Nanobody swaps against a DUF5615 domain-containing protein

The target is a DUF5615 domain-containing protein, with this sequence: MKFLLDANLSPETADFLRRLFFDAKSLIEMGLGGLDDEEVIRLARKEGRAVITFDLDFGEIFYFSDPRQRGGAIVLRLEDQRVENVNAVLEAFLDRWKSKKNLKTLGRKLIILEQDRFRIIS

The starting nanobody, numbered sequentially like the target, is: DVQLQASGGGSVQAGGSLRLSCVASQNIESINNMGWYRQVPGSQRERVALIIDDFTINAGSVEGRFTISRDNAKNSIYLQMNNLKPEDSAVYYCRAFLGSAYWGQGTQVTVSS

Modelled complex:
């Protein structure tokens, strides 16, 4: 499962996900924090990456922009946005998802991820 | 520390073409993010084109007219500029990102009407 972390997430979270054996890249680590939404979408699609972001509007644009092939997105809606909490929430979600579903299906879902729950937008 | 040498600027009439070159002091195969920026006096540098490995991104104002390319064997990137317009006149800089940004010296491009 491959991820692209939007510029509003810390590069430390990409490093954390890589320690969990996910293929994760950060726009900030790549020096690409200045890309606009269309450019980020093109990069994520070219590399076959689901996006992780705090920005609901961006996550929805990415998911809905190609109705024939949905891009996967995880939109974080957290009051506590410290890196430690973001990492813990993502780990817990990915563990639960893996136990019930194939992780590859994340590449086609829009997930709203909150502190203690998630919602799938189909 | 990456040293970059840009060249290929000059004067041309509108509708003309130029090709910019940028040579790096080291192997660029490991430098995933390289690009061209431009600046007119009194303004900030603006991005023109990026190449990330083999994926390219153009600014909207140059889409369809400019093509960035990469030659790892020559440690170089290029900018082919076609159908030039007076608003393309600027100093053009190449940039490499490797943990931080490294800039070449500028090369002047002047497009007359």
């Amino acid at each position: 499962m491959k991820f692209l972390l939007d510029a509003n997430l810390s590069p430390e979270t990409a490093d954390f996900l890589r320690r969990l054996f996910f293929d994760a890249k950060s726009l900030i680590e790549m020096g690409l924090g200045g890309l606009d939404d269309e450019e980020v979408i093109r990069l994520a699609r070219k590399e076959g990456r689901a996006v992780i972001t705090f920005d609901l509007d961006f996550g929805e644009i990415f998911y809905f922009s190609d109705p024939r092939q949905r891009g996967g997105a995880i939109v974080l809606r957290l009051e506590d946005q410290r890196v430690e909490n973001v990492n813990a929430v993502l780990e817990a979600f990915l563990d639960r998802w893996k136990s019930k579903k194939n992780l590859k299906t994340l590449g086609r879902k829009l997930i709203i991820l909150e502190q203690d729950r998630f919602r799938i937008i189909s | 520390d990456v040293q970059l040498q840009a060249s290929g600027g000059g004067s041309v009439q509108a509708g003309g073409s130029l090709r910019l070159s940028c040579v790096a002091s080291q192997n660029i195969e490991s430098i995933n993010n390289m690009g061209w920026y431009r600046q007119v006096p009194g303004s900030q540098r603006e991005r023109v084109a990026l190449i990330i490995d083999d994926f390219t991104i153009n600014a909207g104002s140059v889409e369809g007219r400019f093509t960035i390319s990469r030659d790892n064997a020559k440690n170089s990137i290029y900018l082919q500029m076609n159908n030039l317009k007076p608003e393309d006149s600027a100093v053009y800089y190449c940039r490499a990102f490797l943990g931080s940004a490294y800039w070449g010296q500028g090369t002047q491009v002047t497009v007359s009407s």

All structures and binding effects here are computed estimates that no experiment has tested.

1. What do N32D in CDR1 and D53I and D54N in CDR2 do to the starting nanobody? Asn32 and Asp53 make no lasting contact, and Asp54 grazes target Lys46. Predicted affinity rises, and this variant becomes the reference. Asp32 forms a salt bridge with target Lys25 and touches Met30, while Ile53 lies against target Lys25 and Glu47. Charge pairing and added nonpolar contact probably both contribute.

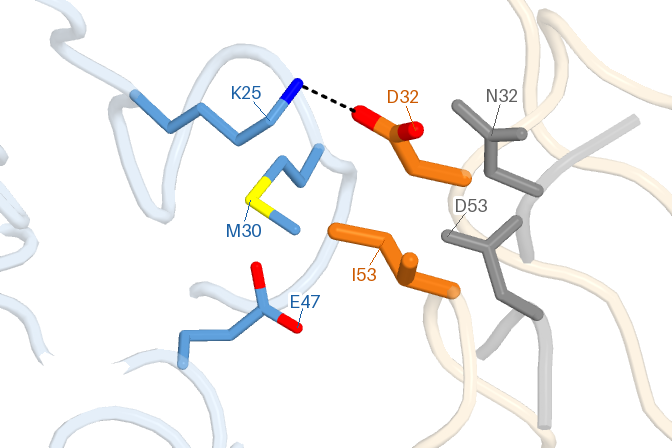
D53I and N32D near target Lys25, Met30 and Glu47, with old side chains gray, new ones orange and target residues blue. Throughout, dashed lines are the polar contacts of just the one model drawn; the text counts only contacts that most of the models share.

2. How does CDR2 respond to L50F, I52R and I57V? Leu50 brushes target Leu32 and Leu35, Ile52 meets target Leu32 and Leu43, and Ile57 meets target Leu35 and Glu39. The swaps are predicted to impair binding severely. No reliable complex emerges, though a charged arginine among leucines is a plausible culprit.

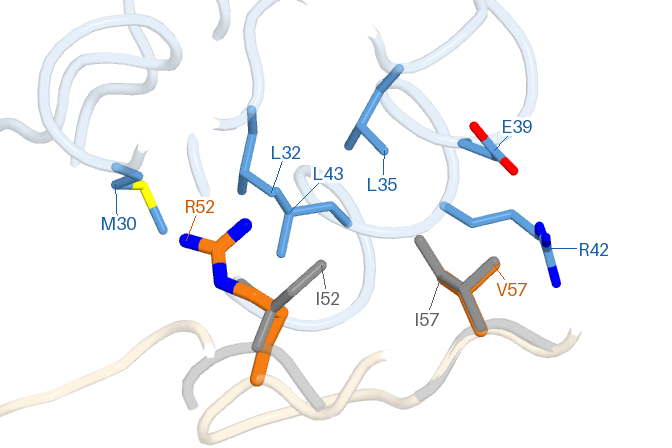
I52R and I57V, overlaid on the reference pose, near target Leu32, Leu35 and Leu43.

3. What about D32W, I53H and F97L? Asp32 and Ile53 both engage target Lys25, while Phe97 in CDR3 covers target Met30 and Gly31. This is a far poorer predicted binder, with an uncertain placement. Tryptophan cannot form the salt bridge, and leucine lacks a flat ring, either of which may matter.

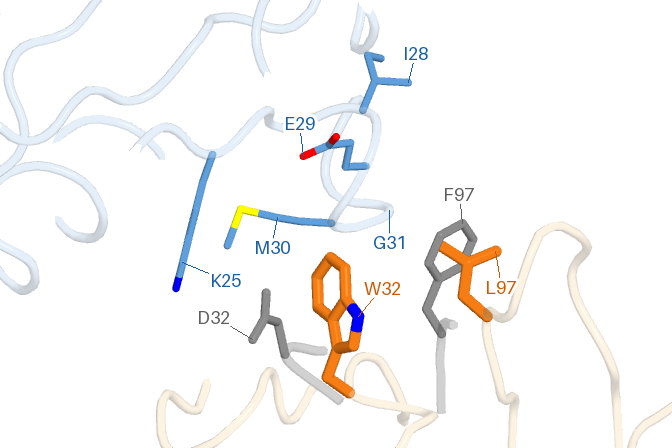
F97L and D32W near target Lys25, Met30 and Gly31.

4. Where do D32L, I52V and I53G lead? The outgoing residues hold target Lys25, Met30, Leu32, Leu43 and Glu47 between them. Predicted affinity falls. The new leucine keeps target Met30 but has no salt bridge, Val52 misses target Leu43, and Gly53 loses its hold. The shorter CDR2 side chains probably leave gaps.

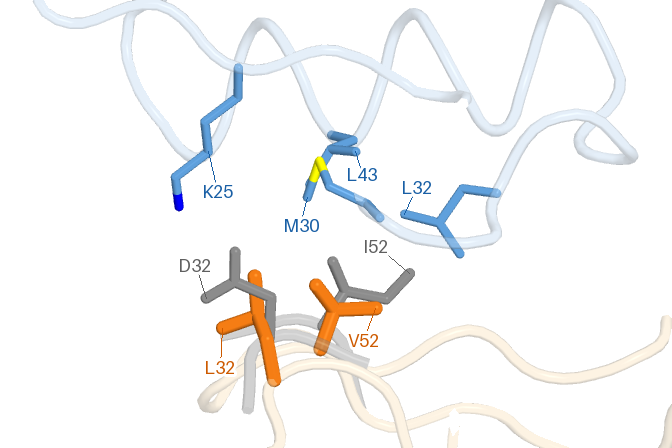
I52V and D32L near target Lys25, Met30, Leu32 and Leu43.

5. What follows from I52L, I53T and F97Y? Ile52 rests on two target leucines, Ile53 on target Lys25 and Glu47, and Phe97 on target Met30 and Gly31. The set is predicted to be very harmful. Tyr97 preserves its contacts, but Leu52 only skims target Met30 and Leu43, Thr53 disengages, and Asp32's salt bridge breaks. This suggests that isoleucine's shape in CDR2 helps seat the neighboring loop too.

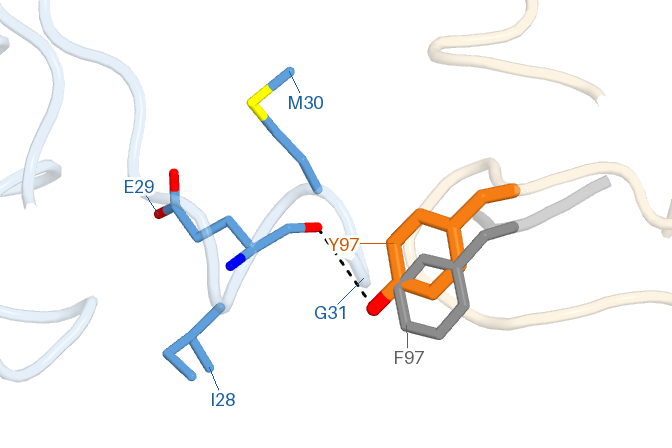
F97Y near target Glu29, Met30 and Gly31.

6. How do D32E, L50M and I57F fare? Asp32 touches target Lys25 and Met30, Leu50 lies lightly on target Leu32 and Leu35, and Ile57 meets target Leu35 and Glu39. The variant is a poorer predicted binder. Glu32 keeps the salt bridge but loses target Met30, and Met50 remains peripheral. Phe57 trades target Leu35 for Arg42, possibly displacing Phe55, which loses that arginine. Ile53 also leaves target Lys25.

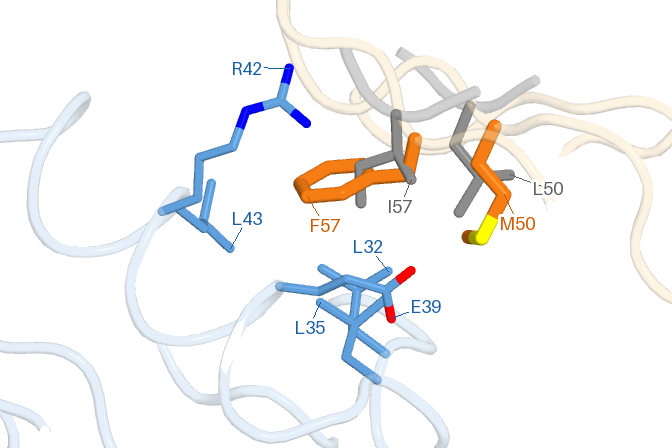
I57F and L50M near target Leu32, Leu35, Glu39 and Arg42.

7. What happens with D32Y, N54D and F55W? Asp32 pairs with target Lys25, Asn54 grazes target Lys46, and Phe55 lies along a target helix at Arg42, Leu43 and Lys46. Predicted affinity falls sharply, and the modeled arrangement is unreliable. The missing charge pair or tryptophan's bulk could be responsible.

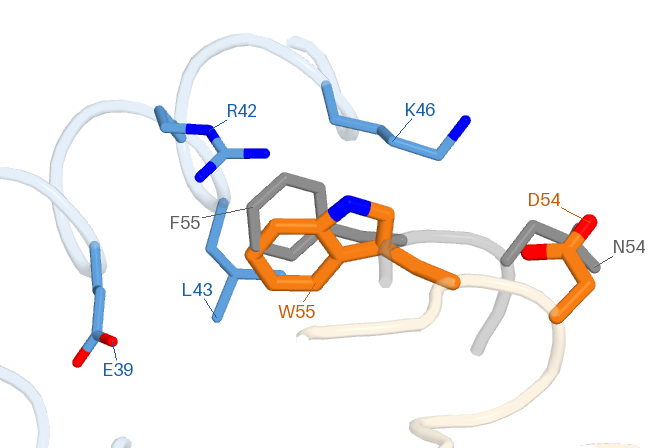
F55W and N54D near target Arg42, Leu43 and Lys46.

8. And F55L, F97Y and S100Q? Phe55 sits on that helix, Phe97 covers target Met30 and Gly31, and Ser100 in CDR3 has no regular partner. These swaps are predicted to improve binding, giving a new reference. Leu55 and Tyr97 retain their predecessors' contacts, and Gln100 stays free. Ile57 loses target Leu35, but Thr56 gains a backbone hydrogen bond to target Arg42, perhaps because leucine lets the loop settle closer.

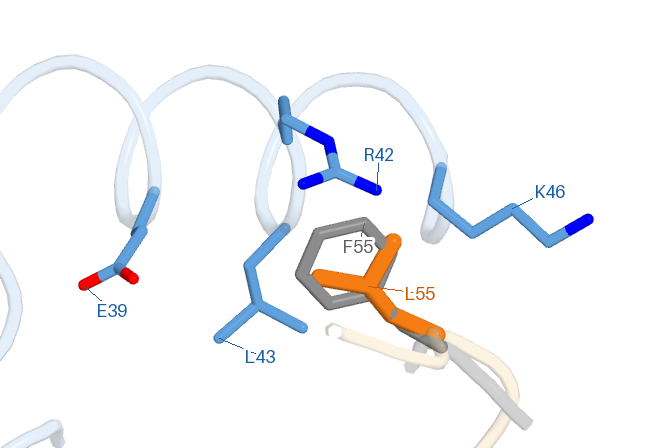
F55L near target Glu39, Arg42, Leu43 and Lys46.

9. What is the effect of N33I, L55Y and T56I? Asn33 in CDR1 hydrogen-bonds to the backbone of target Met30 and touches target Leu32, while Leu55 and Thr56 engage the helix around target Arg42. The combination is predicted to be strongly harmful. No dependable structure shows why, but isoleucine cannot supply asparagine's side-chain hydrogen bond.

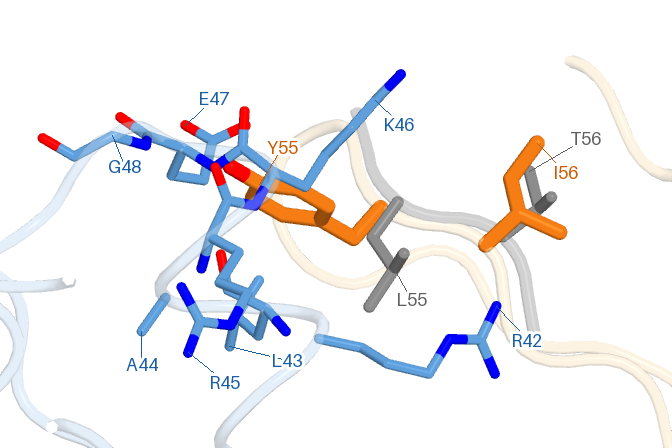
L55Y and T56I, overlaid on the reference pose, near target Arg42, Leu43 and Lys46.

10. How about N33Y, L55I and Y97L? Asn33 and Tyr97 both contact target Met30, and Leu55 meets target Arg42, Leu43 and Lys46. A much poorer predicted binder results, without a trustworthy pose. Replacing two partners of target Met30 at once may undo the grip there.

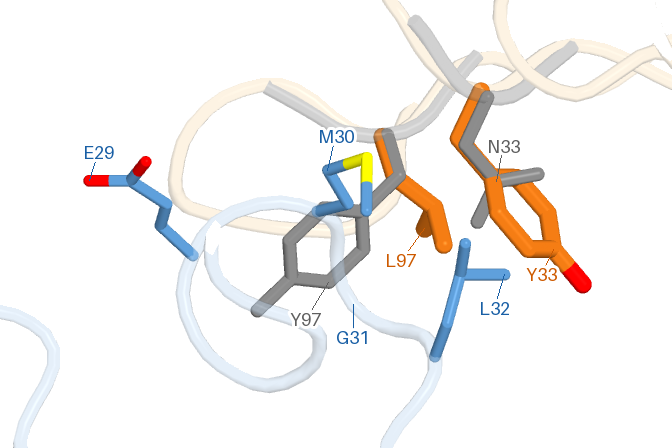
N33Y and Y97L, overlaid on the reference pose, near target Met30, Gly31 and Leu32.

11. What comes of I52R with I53F? Ile52 touches target Leu32 and Leu43, and Ile53 touches target Lys25 and Glu47. Predicted affinity falls steeply. As in the earlier Arg52 variant, the placement is unresolved, consistent with charge suiting this nonpolar patch poorly, although Phe53 may share the blame.

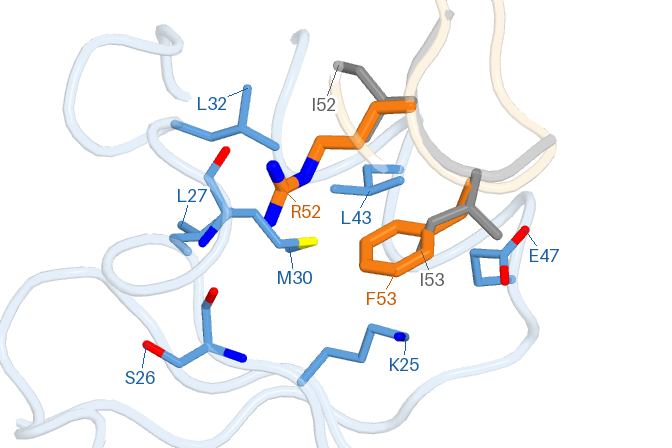
I52R and I53F, overlaid on the reference pose, near target Lys25, Leu32, Leu43 and Glu47.

12. What do D32G, N54K and Y97R bring? Asp32 pairs with target Lys25, Asn54 brushes target Lys46 and Glu47, and Tyr97 covers target Met30 and Gly31. They are predicted to impair binding greatly, and the model finds no convincing fit. Removing an acid and adding two bases may be unfavorable near the target's lysines.

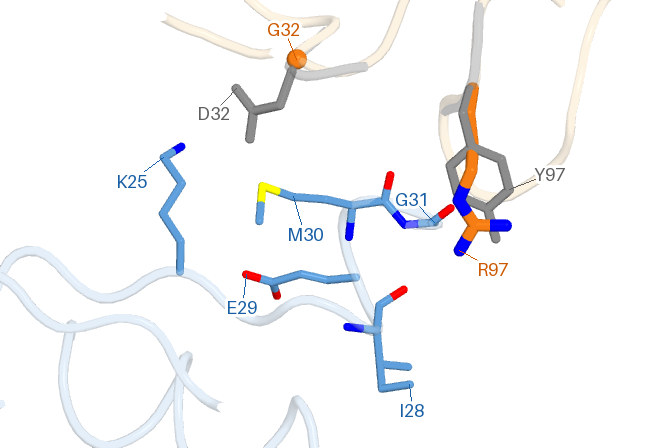
Y97R and D32G, overlaid on the reference pose, near target Lys25, Met30 and Gly31.

13. How do N33S, I53P and Y97V turn out? Asn33 and Tyr97 share target Met30, while Ile53 spans target Lys25 and Glu47. This variant is a far poorer predicted binder, and its contacts are uncertain. Serine and valine may be too short, and proline could distort CDR2.

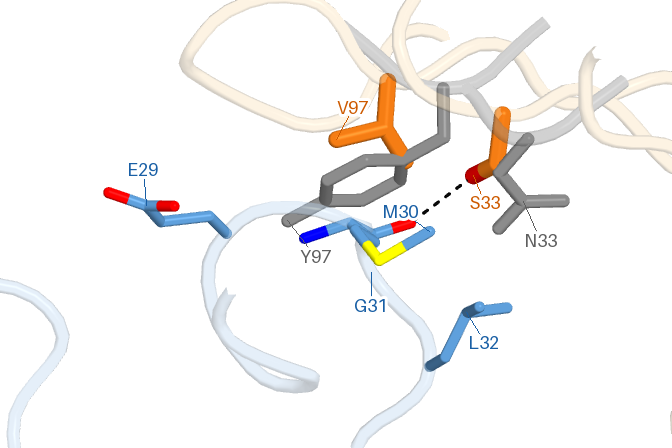
Y97V and N33S near target Met30, Gly31 and Leu32.

14. What if D32T accompanies L55F? Asp32 holds target Lys25 and Met30, and Leu55 lies on target Arg42, Leu43 and Lys46. Predicted affinity falls a long way. Phe55 keeps those helix contacts and Ile57 regains target Leu35, but Thr32 disengages, and Asn33, Ile52 and Ile53 each lose a partner. Since earlier references carried Phe55, losing the aspartate seems the likelier cause.

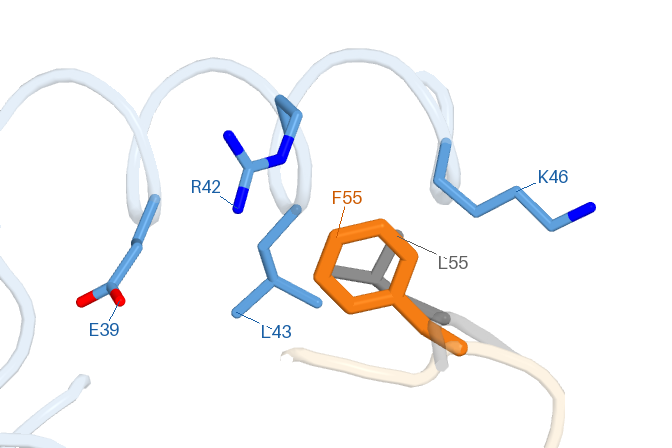
L55F near target Glu39, Arg42, Leu43 and Lys46.

15. What changes with I57L and A101P? Ile57 touches target Glu39, whereas Ala101 in CDR3 makes no persistent contact. The pair is predicted to be helpful and is carried into the reference. Leu57 still meets target Glu39, Pro101 stays unengaged, and Asn54 gains a backbone hydrogen bond to target Glu47. Proline might stiffen CDR3, but the contacts do not reveal which swap matters.

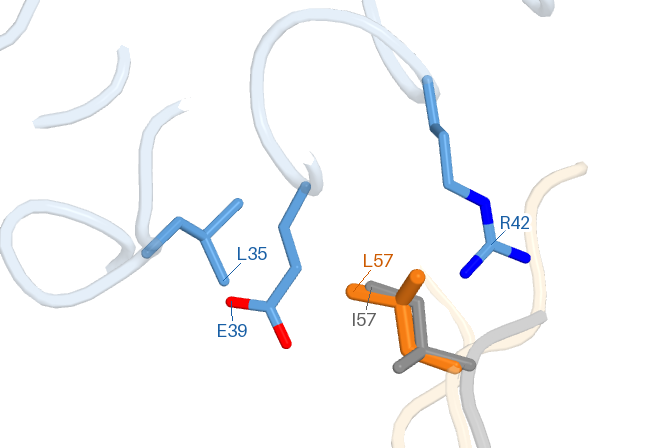
I57L near target Leu35, Glu39 and Arg42.

16. What results from I52Y, L57I and Y97F? Ile52 contacts target Leu32 and Leu43, Leu57 target Glu39, and Tyr97 target Met30 and Gly31. The swaps are predicted to impair binding heavily. Ile57 adds target Leu35, Phe97 keeps its partners, and Tyr52 adds target Met30 and a hydrogen bond to target Lys25. Yet Asp32 loses both those partners, suggesting that the tyrosine displaces a more valuable interaction.

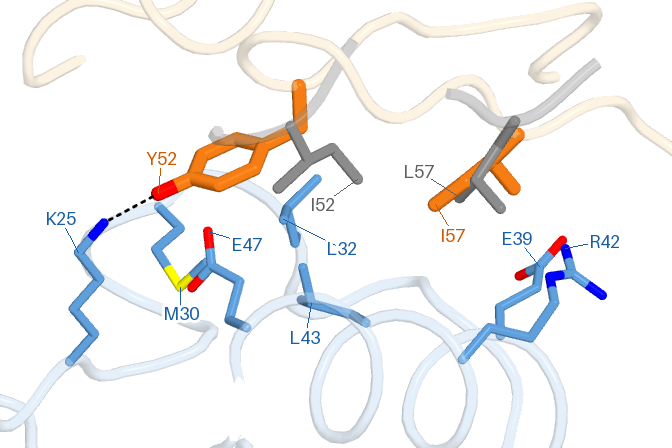
I52Y and L57I near target Lys25, Met30, Leu32, Glu39 and Leu43.

The best design is variant 15, a far better predicted binder than the start. It carries N32D, D53I, D54N, F55L, I57L, F97Y, S100Q and A101P: DVQLQASGGGSVQAGGSLRLSCVASQNIESIDNMGWYRQVPGSQRERVALIIINLTLNAGSVEGRFTISRDNAKNSIYLQMNNLKPEDSAVYYCRAYLGQPYWGQGTQVTVSS

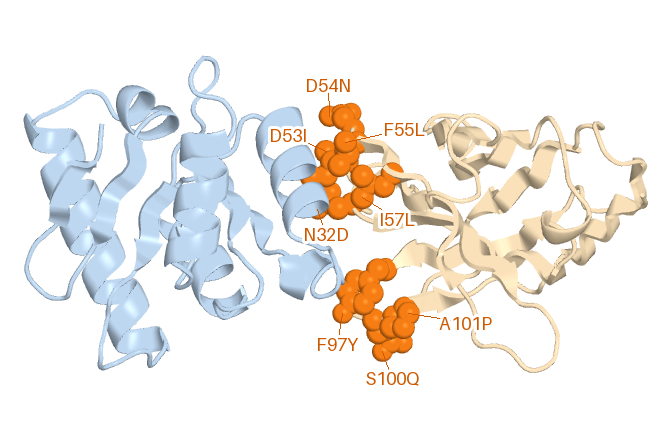
The final complex, with the target pale blue, the binder pale orange and side chains that differ from the start as orange spheres.

For this target, the predictions favor a binder with a short acid at 32 to pair with target Lys25, asparagine at 33 for the backbone of target Met30, and an aromatic ring at 97 over target Met30 and Gly31. In CDR2 they favor isoleucine at 52 against target Leu32 and Leu43, isoleucine at 53 against target Lys25 and Glu47, and leucines at 55 and 57 along the helix. Binder Asn54 and Thr56 add hydrogen bonds to target Glu47 and Arg42, and framework Arg47, never varied, forms a salt bridge with target Glu39.

The predictions argue against disturbing the salt bridge to target Lys25, putting charge or bulk at binder position 52, shrinking 53 or removing the ring at 97. Because every variant combines swaps, each single-position preference remains an inference.